# A nanobody against a Myxococcota IPT/TIG domain

A loop proline, offering a rigid nonpolar ring, marks this site on an IPT/TIG domain-containing protein from Myxococcota. All structures and outcomes here are computed rather than measured.

Target: MLSVRAARPLLLAFLCAAPSLTACGDDDPKLKVTNLSPDKGDSDGGTYVVIKGNRFIKDGPRNAKIYFGSRQGSIVRFQSDSELIVQAPGGKPDEVVDVLVIFDPGGQLTIKKAFKFVDKDDAGMSVDDLNTSGKTKK

Starting nanobody: EVQLVESGGGLVQTGGSLRLSCTASGSISSFNFMGWYRQVPGTQYELVAGINDDGSTNYEDSVKGRFTISRDNAKNTLYLQMNSLKPEDTGMYYCAGIIKLTNPSSWGQGTQVTVSS

Co-folded model of the target and the binder:
Amino acid sequence: MLSVRAARPLLLAFLCAAPSLTACGDDDPKLKVTNLSPDKGDSDGGTYVVIKGNRFIKDGPRNAKIYFGSRQGSIVRFQSDSELIVQAPGGKPDEVVDVLVIFDPGGQLTIKKAFKFVDKDDAGMSVDDLNTSGKTKK
Amino acid sequence: EVQLVESGGGLVQTGGSLRLSCTASGSISSFNFMGWYRQVPGTQYELVAGINDDGSTNYEDSVKGRFTISRDNAKNTLYLQMNSLKPEDTGMYYCAGIIKLTNPSSWGQGTQVTVSS
């Protein structure tokens, strides 16, 4: 195949100096949260959510707490420096909430209107009619 | 408060091996995450290797394939097996961890690793 491609220099990958976004430090080296997935979960709670970000563990271990609106979720695992696995609590159906992560050390970080509680299969029974026989509006 | 005490550091030649140990004063099963950090001159800690309560691991790229983190819950001890050591592995190594729920992180006092040419 093309041997020309084997000559790729790796220098330019560190071109933080491009248009001085003041953003050389902004790209990676500090604690942040960027998004989460999935952005919806069962209003009965229990949805596993991956919080994405940076510097979760590389600078030292951190304690973390997470809130979905006013309700506390659970930290499951610091999966990597960029992924934090959490479990969402229950909430009001159709409510869209902010997700707040509080790191110690590190401070608090918020993803605005990031998560929606939903009633799964409330209008129709699904094969996942897990704990209640489709009358989940109780 | 859970206390962490490191041991096993020392002087070793390039290409040699060391095994670091970190003994906890309480059950290590209470830790959501434990890891070994080394201090870069000029004050920054960098994660060398970490292990979660489910056994999954994280390694710094420069140590992958050479270092292995493990734990022994019965002995309340975290280990770092360091093979094929290089001079750039020289540093103060700290055991640290996060206890589940609301507890703050715990840090040991450190053990020195010096790798000579």

Numbering is sequential along each chain, not by antibody convention. Binder Phe33, Tyr37, Ala96, Ile98, Ser105 and Trp107 surround that proline, target Pro61. Each mutant is made from and compared with the incumbent, the best design so far.

## Around the target's proline

What does F33K+D53M do? In CDR1, Phe33 rests against target Ile57 and Pro61; in CDR2, Asp53 grazes target Arg77.

Prediction: Predicted affinity falls sharply, and no reliable complex emerges. Lysine's charge may suit this nonpolar patch poorly, though neither mutation is tested alone.

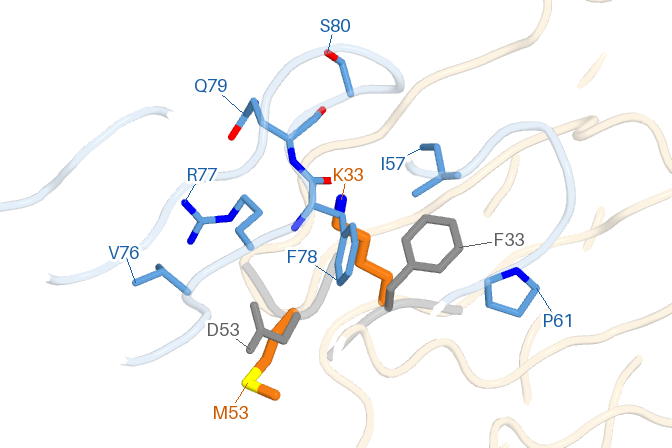
F33K+D53M overlaid on the incumbent's pose near target Ile57, Pro61 and Arg77, with old side chains gray, new ones orange and target residues blue. Here and below, any dashes link polar atoms that lie close in one sampled model; the text follows the consensus of the predictions, so the two can differ.

What about F33Y+N58D, altering the same ring and CDR2's Asn58, which hydrogen-bonds to the target's Gln79 backbone?

Prediction: This is expected to hurt, and placement becomes uncertain. The added hydroxyl may fit badly, or aspartate may fail to replace asparagine as a hydrogen-bond donor.

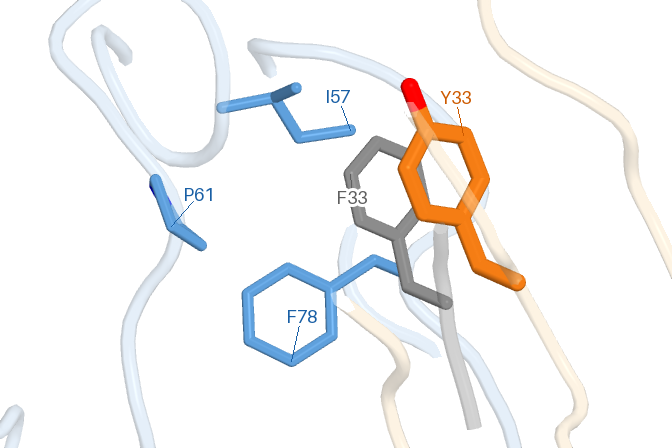
F33Y beside target Ile57, Pro61 and Phe78.

How does L101A+S105W fare in CDR3, where Leu101 brushes target Asn63 and Ala64, and Ser105 meets target Pro61?

Prediction: The mutant is expected to be a weaker binder. Its pose is unresolved; tryptophan might crowd the target loop.

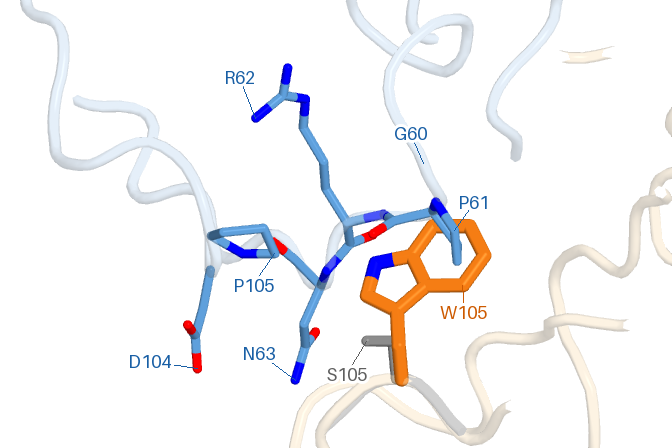
S105W on the incumbent's pose, near target Pro61, Arg62 and Pro105.

What follows from F33P+I98L, replacing binder Phe33 along with CDR3's Ile98, which contacts target Pro61, Arg62 and Phe78?

Prediction: The pair is predicted to weaken binding greatly, leaving no trustworthy pose. Proline removes the aromatic ring and could distort CDR1.

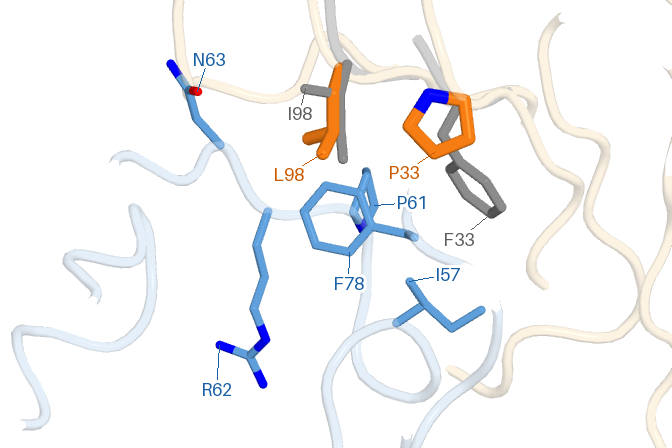
F33P+I98L on the incumbent's pose, near target Ile57, Pro61 and Phe78.

## CDR2 and the target strand

Binder Asn52 hydrogen-bonds to the target's Phe78 backbone. What happens when N52V+L101N changes it and the peripheral Leu101?

Prediction: Predicted affinity decreases steeply, with no dependable placement. Valine's side chain cannot make that bond, which may contribute.

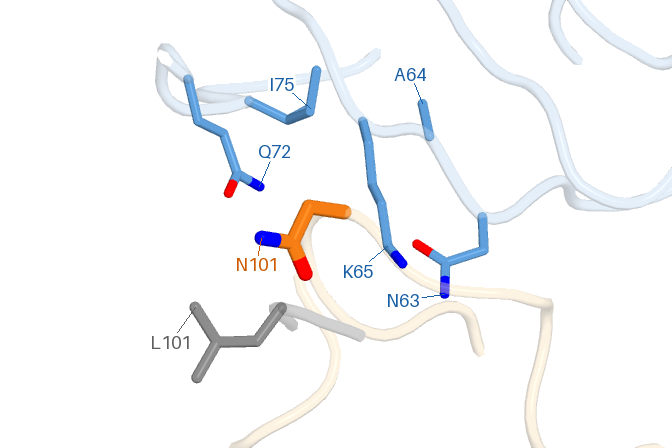
L101N on the incumbent's pose, near target Asn63 and Ala64.

And N52R+S56A, replacing that asparagine and binder Ser56, which skims target Arg77 and Gln79?

Prediction: This is expected to hurt badly. The geometry is uncertain, but a long, positive side chain near target Arg77 could be repelled.

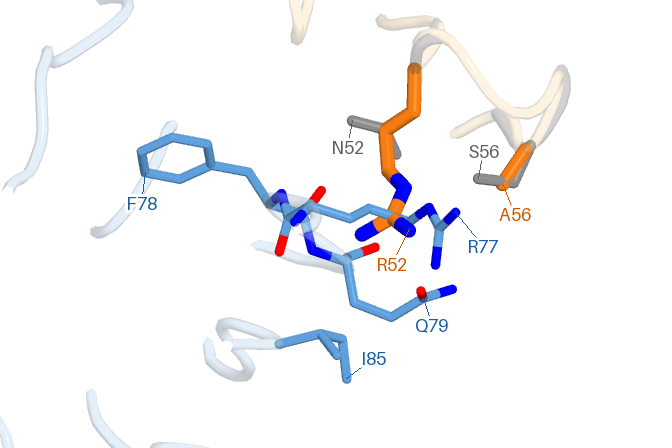
N52R+S56A on the incumbent's pose, near target Arg77, Phe78 and Gln79.

## The CDR3 base and CDR2

What does I99Y+S105P do, given that binder Ile99 has no lasting target contact and Ser105 touches target Pro61?

Prediction: Predicted affinity rises greatly, making this the incumbent. Binder Pro105 nestles against target Pro61, Arg62 and Pro105, and binder Glu46 no longer lies near the like-charged target Asp59. Proline plausibly adds packing and stiffens CDR3, although binder Tyr99, also without steady contact, could help indirectly.

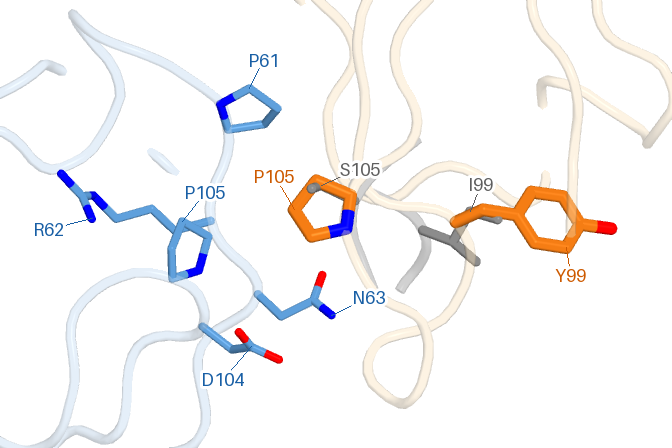
I99Y+S105P with target Pro61, Arg62 and Pro105.

How does N52R+P105I compare? It replaces the new proline and binder Asn52, which now also leans on target Arg77.

Prediction: It is expected to be a much weaker binder, with no settled pose. Arginine may again be unwelcome, and isoleucine lacks proline's backbone constraint.

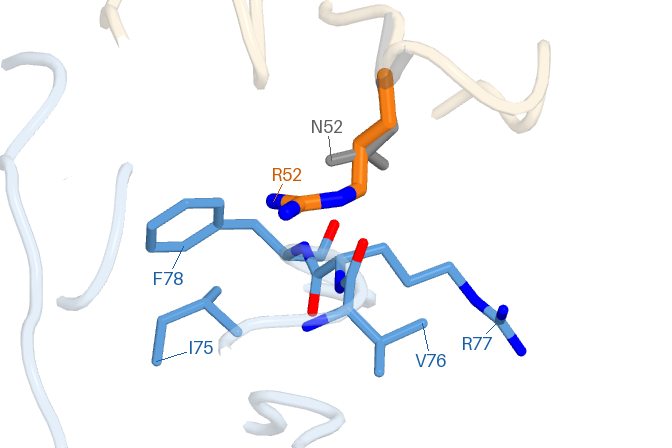
N52R on the incumbent's pose, near target Arg77 and Phe78.

What of N52I+P104T, changing the same asparagine and binder Pro104, which lightly touches target Asn63?

Prediction: Predicted affinity falls. Binder Ile52 meets target Gln79, while Thr104 remains marginal. Packing shifts elsewhere, and binder positions 52 and 58 both lose their hydrogen bonds to the target backbone, a likely cost.

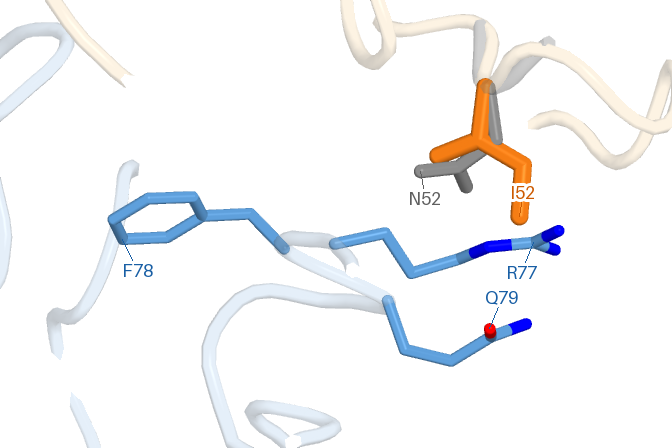
N52I near target Arg77, Phe78 and Gln79, with the incumbent overlaid on the new pose.

Binder Asn58 touches target Ile57 and bonds to the Gln79 backbone. What if N58K+L101V replaces it and the lightly engaged Leu101?

Prediction: This is predicted to weaken binding severely. No convincing complex forms; lysine may be too long for the original bond.

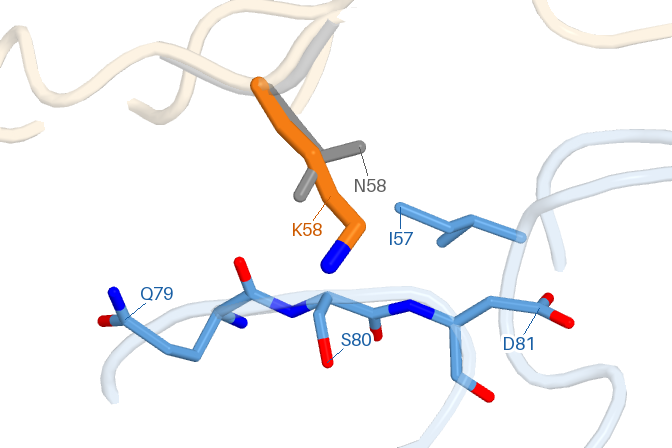
N58K on the incumbent's pose, near target Ile57 and Gln79.

## CDR1 and its neighboring loops

What does N32Y+N103S bring? Binder Asn32, initially bonded to the target's Val76 backbone, now lacks a steady partner; binder Asn103's backbone bonds to target Asn63.

Prediction: The mutant is expected to be a stronger binder and becomes the incumbent. Its Tyr32 lies against target Ile75 and Phe78, and Ser103 keeps the backbone bond. Aromatic packing may outweigh the contacts lost by binder Phe33 and Tyr37, with target Pro61 and Asp59 respectively.

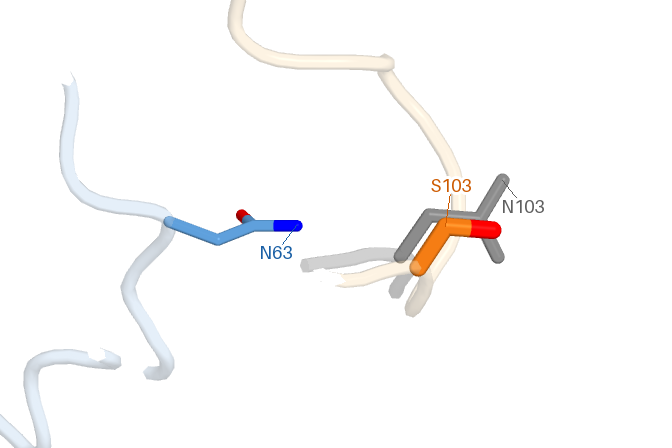
N103S beside target Asn63, with the previous binder overlaid on the new pose.

What about N58A+I98V? Binder Asn58 still bonds to target Gln79, and Ile98 spans target Pro61, Arg62, Asn63 and Phe78.

Prediction: Predicted affinity decreases. Binder Val98 keeps the same partners, but Ala58 disengages, suggesting the missing hydrogen bond matters here.

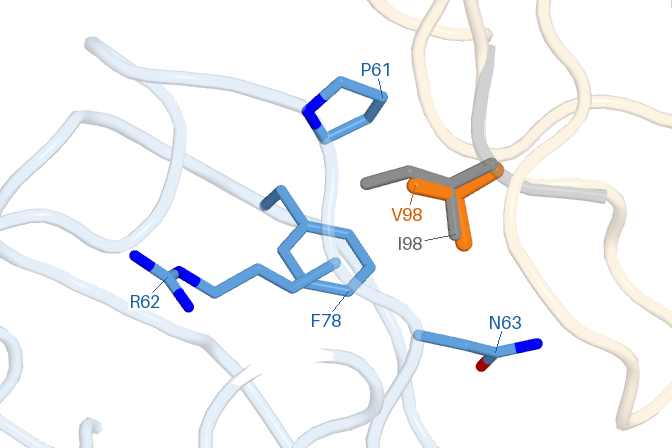
I98V among target Pro61, Arg62, Asn63 and Phe78.

How does F33L+N52D fare, with binder Phe33 now against target Ile57 and Phe78, and Asn52 bonded to the latter's backbone?

Prediction: It is expected to hurt greatly, and the pose is unreliable. Leucine's smaller surface or the lost amide could be responsible.

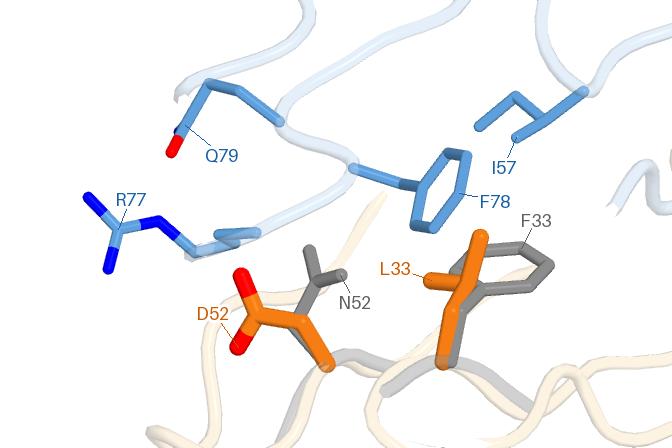
F33L+N52D on the incumbent's pose, near target Ile57, Arg77 and Phe78.

Binder Ile98 and Pro105 both press on target Pro61 and Arg62. What does I98H+P105N do?

Prediction: Predicted affinity falls steeply, without a clear binding arrangement. Histidine may fit awkwardly, and losing proline may loosen CDR3.

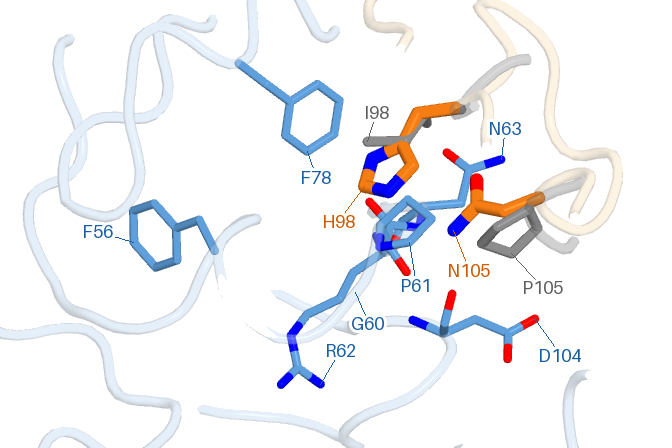
I98H+P105N on the incumbent's pose, near target Pro61, Arg62 and Phe78.

And F33V+S103T, changing the binder's ring beside target Ile57 and its serine whose backbone bonds to target Asn63?

Prediction: This is expected to be a far weaker binder. Its contacts cannot be trusted, but valine may be too short to replace phenylalanine.

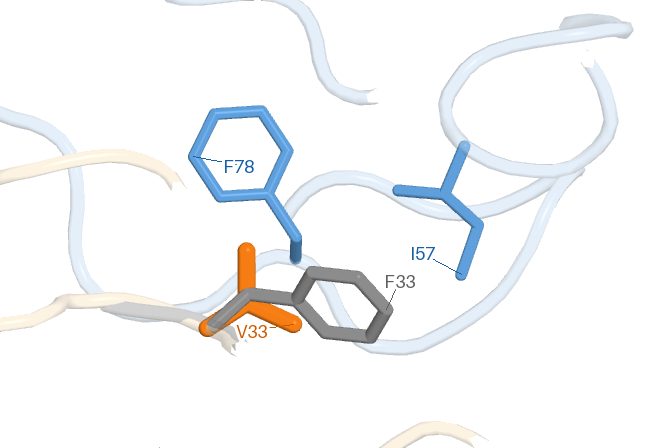
F33V on the incumbent's pose, near target Ile57 and Phe78.

## Across the target's strand and loop

What follows from Y32F+P105E? Binder Tyr32 covers target Ile75 and Phe78, while the binder's proline meets target Pro61, Arg62 and Pro105.

Prediction: Predicted affinity decreases sharply. Binder Phe32 retains both partners, whereas Glu105 loses target Arg62 despite their opposite charges. Proline's shape probably matters, though the missing tyrosine hydroxyl could too.

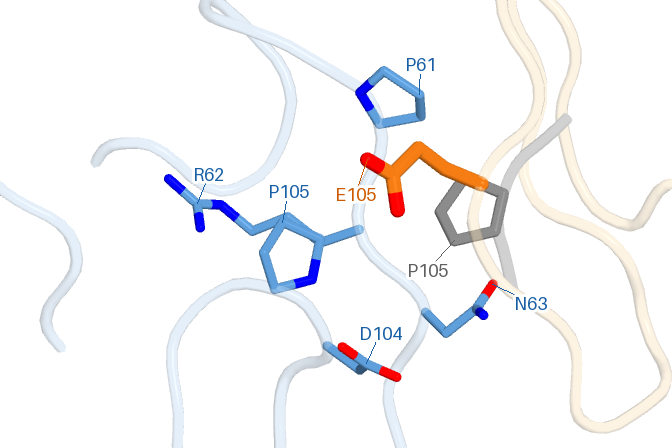
P105E beside target Pro61, Arg62 and Pro105.

What does D54I+I98N do? Binder Asp54 forms a salt bridge with target Arg77, and Ile98 sits against the target's Pro61 loop and Phe78.

Prediction: The pair is predicted to strengthen binding and is kept. Binder Ile54 lies along target Arg77, whose salt bridge passes to binder Asp53. Binder Asn98 touches target Pro61 and Arg62 and hydrogen-bonds to the latter's backbone. Binder Tyr32 gains a bond to the target's Ile75 backbone and contact with Val76, while binder Asn58 loses its bond. The new bonds and relocated bridge may explain the gain.

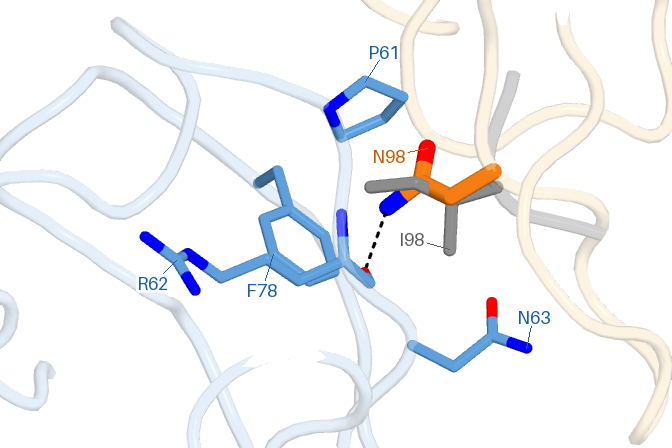
I98N among target Pro61, Arg62, Asn63 and Phe78.

## The whole interface

The best design is N32Y+D54I+I98N+I99Y+N103S+S105P, expected to be a far stronger binder than the start.

Final sequence: EVQLVESGGGLVQTGGSLRLSCTASGSISSFYFMGWYRQVPGTQYELVAGINDIGSTNYEDSVKGRFTISRDNAKNTLYLQMNSLKPEDTGMYYCAGNYKLTSPPSWGQGTQVTVSS

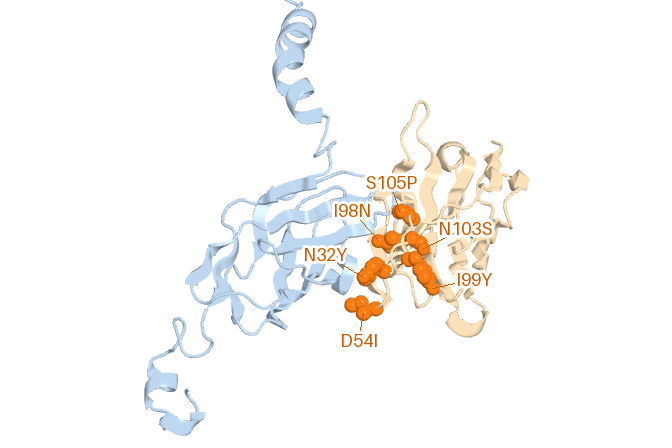
The final complex, with target pale blue, binder pale orange and mutated side chains as orange spheres.

The predictions favor a binder that encloses target Pro61 while hydrogen-bonding to the target backbone. In CDR3, they favor proline at 105 and a compact residue at 98, where asparagine combines packing with a hydrogen bond. Binder position 103 reaches target Asn63 through its backbone. Framework Tyr37, Leu47 and Trp107, never varied, hold the target loop from Ile57 to Pro61.

Toward the target strand, the favored binder has tyrosine at 32, phenylalanine at 33, asparagine at 52 and an aspartate at 53 or 54 facing target Arg77. Every mutant replacing binder Phe33, Asn52, Asn58 or Pro105 has lower predicted affinity, so the predictions discourage those changes, even conservative ones. Because mutations come in pairs, each single-position preference remains an inference.